# Designing a minibinder for a bacterial methyltransferase DNA-binding domain

The target is a bacterial protein containing a methylated-DNA-[protein]-cysteine S-methyltransferase DNA-binding domain, and the sequence used may cover only one domain.

Target sequence: MGINNLFEKVYRVVKNIPKGKVASYGQIAKLARVRGLSKRKITPRMVGIALHKNPDPENIPCHRVVNKDGRIAENYAFGGWKKQKKKLLVEGVKFIDEMHVDLEKFFWKPRP

The 72-residue starting minibinder: QRFTFSEKQLAILREAIEVAKENGPDQAFAVYEDEVGEDDESEIPADMSSEELEEKRRIFLQMLEQAKKILQ

Structure prediction before any mutation:
Amino acid sequence: MGINNLFEKVYRVVKNIPKGKVASYGQIAKLARVRGLSKRKITPRMVGIALHKNPDPENIPCHRVVNKDGRIAENYAFGGWKKQKKKLLVEGVKFIDEMHVDLEKFFWKPRP
Amino acid sequence: QRFTFSEKQLAILREAIEVAKENGPDQAFAVYEDEVGEDDESEIPADMSSEELEEKRRIFLQMLEQAKKILQ
């Protein structure tokens, strides 16, 4: 592959979020950065757009991505916030209020 | 639709044209949205509906085509 695909880098990281955990857009952006070879930083805003364009939501679990405060996406592309919440609840993720995941317990902490 | 571009907007669109050539229009749109979003470190496009985001993408593609004519 001779061309860097920013979206594919995002999807690769998202695939690694374990069932029952969540990651933030900023965390995904940081993990997806290709050091030394990339002309562009991957930013939280770019991650958001990439996840809206997710070609395979069954195998790229974008429902596990929340903002830095744990808030789920009001307009989650694959059925709205209620669908995202349902998917997370089925996976055992707990919420501290209507829209916010309990990040203290459910934030993904991968080893580098 | 006709757009009037500032010098800064043309610079962003020049970069977006190159990204579109290399990686396609969706990634060019992502780069453009990132450059025009100022205090967006906590703001995310996922709070926009798919319809709103697609409309922004459509407008961006029109801007891109007009900028190509201006920039040759």
């Amino acid at each position: 592959m001779g061309i860097n695909n920013l979206f594919e880098k995002v999807y690769r990281v998202v695939k690694n979020i374990p069932k029952g955990k969540v990651a933030s857009y900023g965390q995904i952006a940081k993990l997806a950065r290709v050091r030394g070879l990339s002309k562009r930083k991957i930013t939280p805003r770019m991650v958001g757009i990439a996840l809206h364009k997710n070609p395979d939501p069954e195998n790229i679990p974008c429902h596990r991505v929340v903002n830095k405060d744990g808030r789920i996406a009001e307009n989650y592309a694959f059925g709205g916030w209620k669908k995202q919440k349902k998917k997370l609840l089925v996976e055992g993720v707990k919420f501290i209020d209507e829209m916010h995941v309990d990040l203290e317990k459910f934030f993904w902490k991968p080893r580098p | 639709q006709r757009f009037t571009f500032s010098e800064k907007q043309l610079a962003i669109l020049r970069e977006a044209i190159e990204v579109a050539k290399e990686n396609g229009p969706d990634q060019a749109f992502a780069v453009y949205e990132d450059e025009v979003g100022e205090d967006d470190e906590s703001e995310i496009p996922a709070d926009m509906s798919s319809e709103e985001l697609e409309e922004k993408r459509r407008i961006f593609l029109q801007m891109l085509e007009q900028a190509k004519k201006i920039l040759q």

The site combines hydrophobic side chains (target Phe7, Tyr25, Met46 and Ile49) with positive charges (target Arg40, Arg45 and Lys53). The binder's second helix lies against target Phe7, Met46 and Ile49, the following loop reaches target Tyr25, and the first and third helices add flanking contacts.

All structures and outcomes here are computed, with each verdict resting on a predicted interface and none on an experiment. Each mutant is built from, and compared with, the best design so far, called the template.

## The binder's loop and its three helices

Changing glutamate 41 to aspartate and isoleucine 44 to methionine is likely a wash. In the binder's loop, Glu41 only grazes target Pro44, and the shorter Asp41 has no lasting partner. Met44 trades packing against target Tyr25 for a light touch on target Arg45. The starting design remains the template.

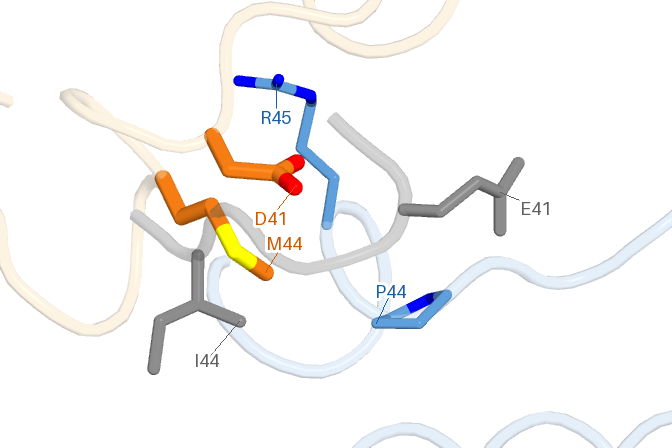
Glutamate 41 to aspartate and isoleucine 44 to methionine near target Pro44 and Arg45, with the old binder overlaid on the new pose, old side chains gray, new ones orange and target residues blue. In every panel, a dashed line is a polar contact in that particular model; a bond that most other predictions lack is treated as absent in the text.

Relative to the template, glutamate 33 to lysine with aspartate 40 to leucine makes a poorer predicted binder. The binder's Glu33 forms a salt bridge with target Arg45, while Asp40 has no steady contact. The mutant cannot be placed reliably. Losing two acids and adding a base may suit this positive surface badly, but neither change is isolated.

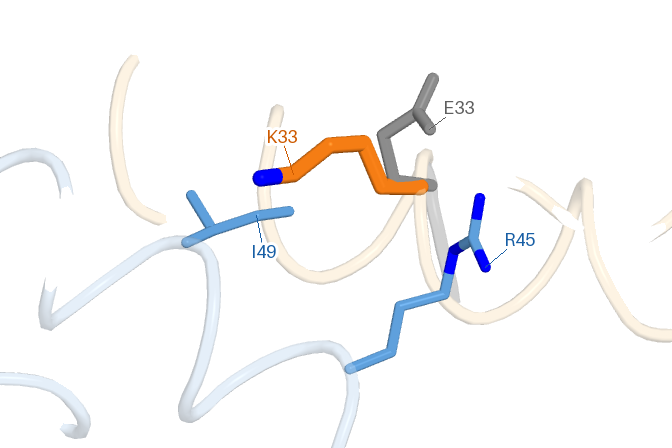
Glutamate 33 to lysine, overlaid on the template's pose, with target Arg45 and Ile49.

Should asparagine 23 become glutamine, recognition of the target is expected to continue much as before. Where Asn23 brushes target Ile3 and Asn4, the longer Gln23 hydrogen-bonds to the backbone of target Leu6. The binder's Gln27 loses its own bond to that backbone, so gain and loss may cancel.

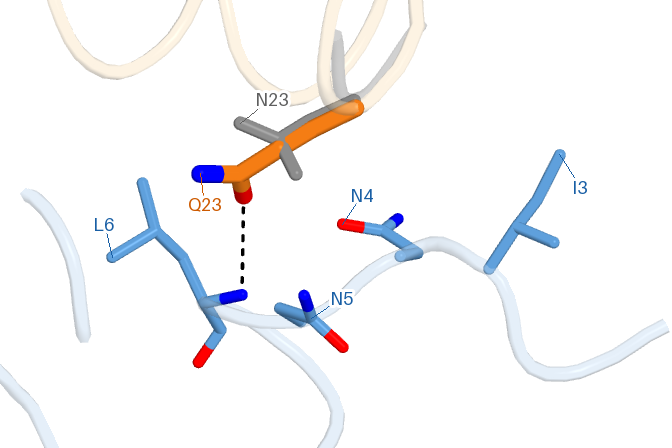
Asparagine 23 to glutamine beside target Ile3, Asn4, Asn5 and Leu6.

Applied together, aspartate 26 to leucine and aspartate 47 to proline are predicted to be detrimental to binding. The binder's Asp26 rests against target Phe7 and pairs with target Lys53, while its Asp47 backbone hydrogen-bonds to target Asn75. No dependable pose emerges. Leucine removes a charge and proline restricts the backbone, and either could be responsible.

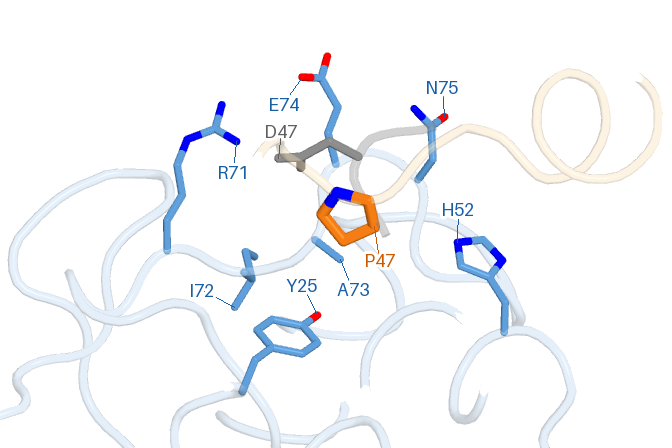
Aspartate 47 to proline, overlaid on the template's pose, near target Ala73, Glu74 and Asn75.

Carrying glutamate 15 to arginine and arginine 57 to lysine, the binder is modelled to bind worse than the template. Its Glu15 forms a salt bridge with target Arg40, which arginine would presumably repel. Lys57 preserves a positive charge already near target Lys53. The reversal is the likelier cause, though the changes come together and the new pose is uncertain.

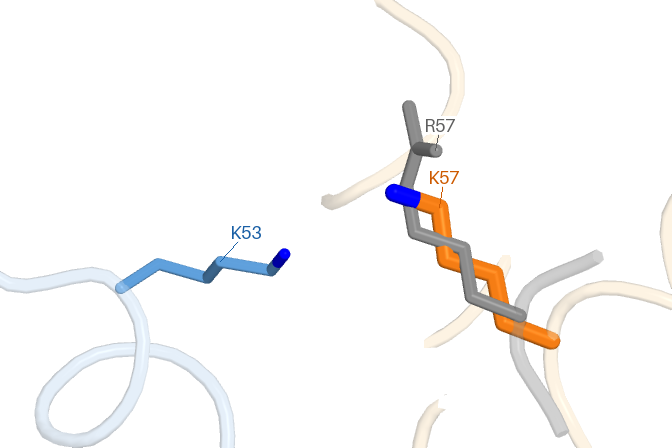
Arginine 57 to lysine beside target Lys53.

## Around target Pro44 and Arg45

Changing glutamate 33 to isoleucine and glutamate 43 to lysine likely makes little difference. The binder's Ile33 gives up the salt bridge to target Arg45 but keeps a backbone hydrogen bond to it and still lies against target Ile49. Binder position 43 only skims the target either way. The bridge looks dispensable, so its loss alone probably does not explain the Lys33 mutant.

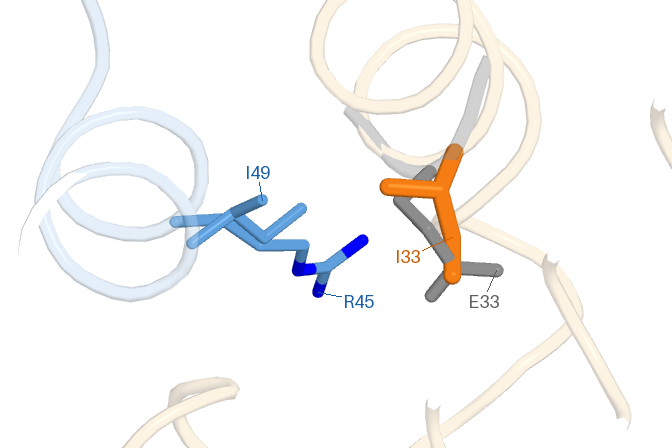
Glutamate 33 to isoleucine with target Arg45 and Ile49.

Compared with the template, glycine 37 to asparagine gives a better predicted binder. Gly37, in the second helix, hardly reaches target Arg45, whereas Asn37 supplies a side chain to rest against it. That arginine also switches its salt bridge from the binder's Glu33 to Asp39. The added packing plausibly explains the gain, and this mutant becomes the template.

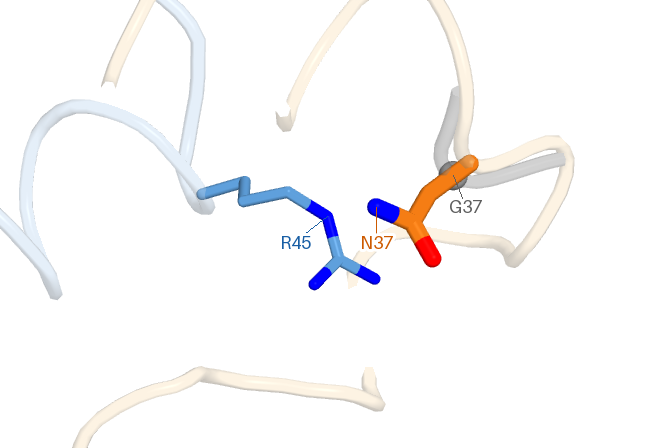
Glycine 37 to asparagine beside target Arg45.

If glutamate 41 becomes leucine and alanine 46 becomes glycine, recognition is expected to deteriorate. In the current template, Glu41 lies against target Pro44 and Ala46 against target Ala73. The mutant has no trustworthy placement. Glycine may loosen the loop, or leucine may be too greasy for its position.

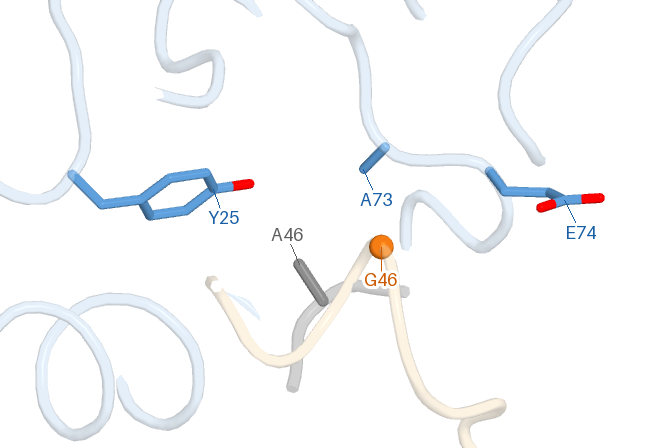
Alanine 46 to glycine, overlaid on the template's pose, with target Tyr25, Ala73 and Glu74.

## Facing target Phe7, His52 and Lys53

Changing glutamine 27 to serine and glutamate 41 to leucine is likely a setback. The binder's Gln27 spans target Asn5, Leu6 and Phe7, hydrogen-bonding to the first two, but the short Ser27 keeps only packing with Leu6. The binder's Leu41 loses touch with target Pro44. Both mutants containing Leu41 fare worse, so serine cannot take all the blame with certainty.

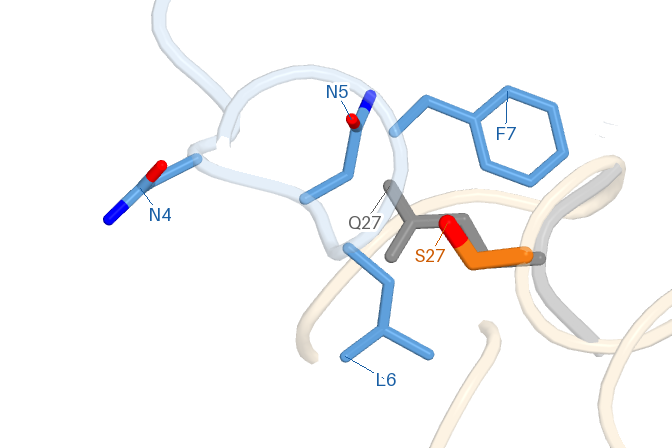
Glutamine 27 to serine near target Asn5, Leu6 and Phe7.

In this binder, aspartate 26 to glutamate with leucine 53 to isoleucine is predicted to harm binding. Asp26 meets target Phe7 and Lys53, and the binder's Leu53 leans on target His52. Both changes preserve chemical character, yet the pose becomes uncertain, suggesting that length or branching matters at one or both positions.

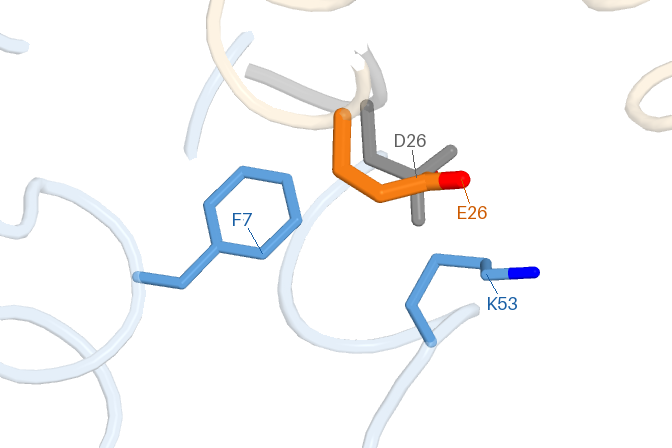
Aspartate 26 to glutamate with target Phe7 and Lys53.

With leucine 53 changed to histidine, the binder is expected to bind worse than the template. This lone change replaces the hydrophobic partner of target His52 with a more polar ring, and no reliable pose results. Leucine's shape and nonpolar surface may both matter, which would also fit the isoleucine mutant.

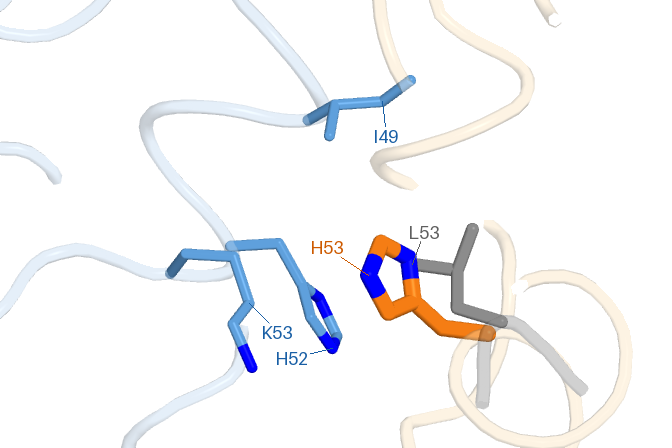
Leucine 53 to histidine near target Ile49, His52 and Lys53.

Changing arginine 57 to valine is likely neutral. Val57 removes a positive charge near target Lys53 but makes no lasting contact itself. The binder's Asp26 gains packing against that lysine, while its Asp39 loses the bridge to target Arg45. Relieving an apparent repulsion brings no net benefit, and the template stands.

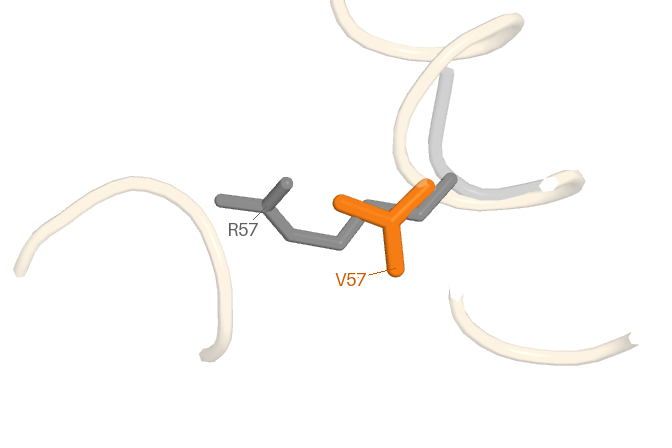
Arginine 57 to valine, with no target residue near enough to draw.

## The rim of the site and the loop near target Tyr25

Relative to the template, glutamate 35 to lysine yields an equivalent predicted binder. Glu35 only grazes target Arg40, and Lys35 has no steady partner. Although some contacts elsewhere lapse, the reversal is tolerated, perhaps because this position is peripheral.

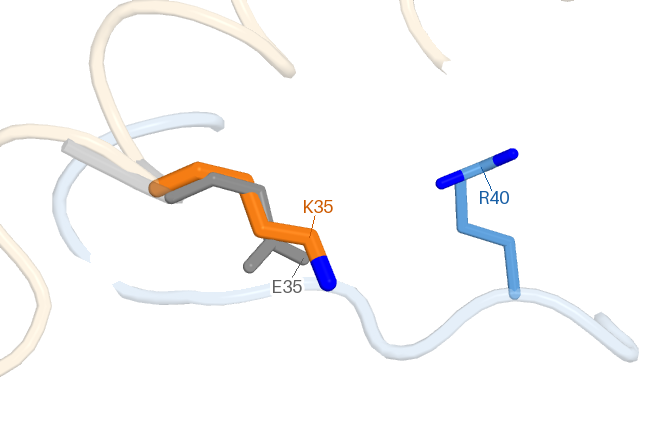
Glutamate 35 to lysine near target Arg40.

Should asparagine 23 become glutamine and isoleucine 44 become leucine, recognition is predicted to improve. Binder position 23 moves its hydrogen bond from the backbone of target Asn4 to that of target Leu6, again at Gln27's expense. Leu44 keeps the packing against target Tyr25 and Pro44 and adds target Arg45. Gln23 alone is neutral on the earlier template, which points toward leucine or the combination without proving either. Both changes enter the template.

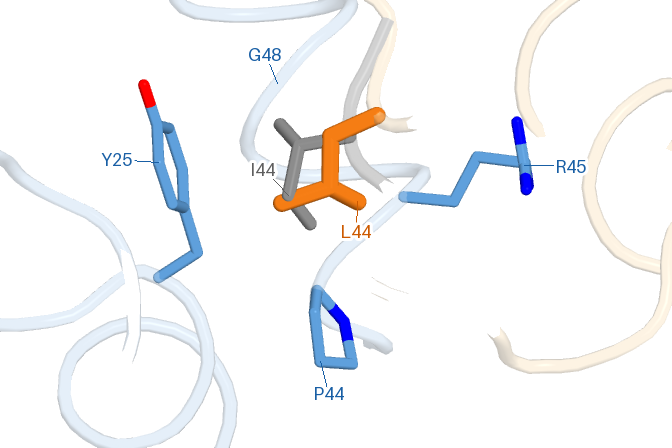
Isoleucine 44 to leucine among target Tyr25, Pro44, Arg45 and Gly48.

Applied to this template, glutamine 23 to valine and aspartate 26 to isoleucine are predicted to be severely detrimental. These hydrophobic side chains cannot reproduce Gln23's hydrogen bond to target Leu6 or Asp26's salt bridge with target Lys53. The mutant cannot be positioned with confidence, possibly because two neighbouring polar anchors disappear at once.

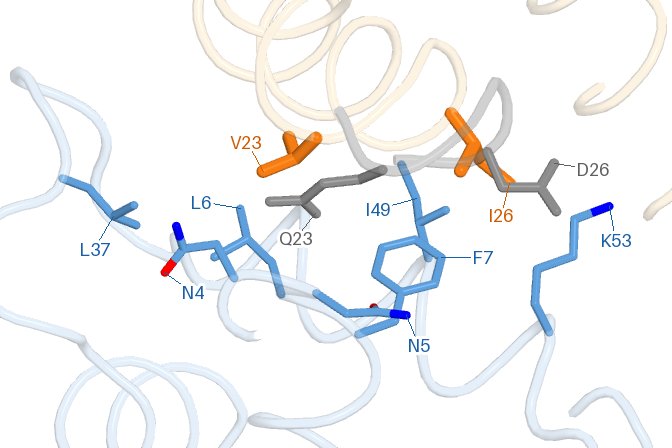
Glutamine 23 to valine and aspartate 26 to isoleucine near target Asn5, Leu6, Phe7 and Lys53.

Carrying leucine 44 to aspartate and lysine 69 to alanine, the binder is modelled to bind far better than the template. Asp44 leaves leucine's partners to lie against target Asn67 and Lys68, hydrogen-bonding to the latter's backbone. The binder's Pro45 takes over the packing against target Tyr25 and Pro44, and its Asp34 gains a salt bridge with target Lys41. Binder position 69 has no steady contact before or after, so the rearranged loop is the likelier explanation, though neither change is tested alone. Both are kept.

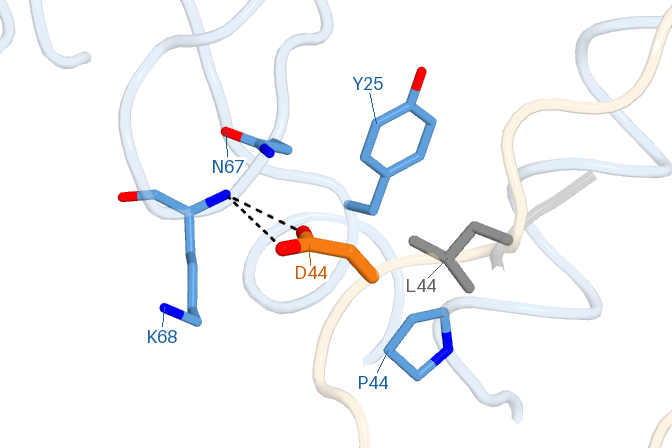
Leucine 44 to aspartate, with the old binder overlaid on the new pose, near target Tyr25, Pro44, Asn67 and Lys68.

## The whole interface

This last mutant is the best overall, with a confidently predicted interface that ranks far above the starting design's. It carries Gln23, Asn37, Asp44 and Ala69.

Final sequence: QRFTFSEKQLAILREAIEVAKEQGPDQAFAVYEDEVNEDDESEDPADMSSEELEEKRRIFLQMLEQAKAILQ

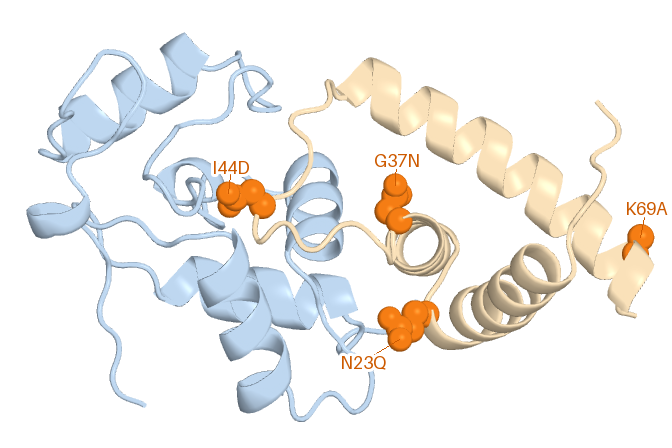
The final complex, with the target pale blue, the binder pale orange and side chains that differ from the start as orange spheres.

The predictions favor a binder helix that covers target Phe7, Met46 and Ile49, here using the nonpolar Phe29, Ala30 and Val31, which are never varied. Around it, the binder's acidic Glu15, Asp34 and Asp40 pair with target Arg40, Lys41 and Arg45, respectively.

They also favor long amides at binder positions 23 and 27, aspartate at 26, asparagine at 37 against target Arg45, and leucine at 53 against target His52. In the loop, the preferred arrangement has aspartate at 44 reaching the backbone of target Lys68 while proline at 45 covers target Tyr25. Binder positions 33, 35 and 57 allow some latitude, accepting isoleucine, lysine and valine, respectively.

The predictions argue against histidine at binder position 53. On the weaker evidence of paired changes, they also discourage positive charges at 15 and 33, hydrophobic residues at 23, 26 and 41, a shortened side chain at 27, glycine at 46 and proline at 47.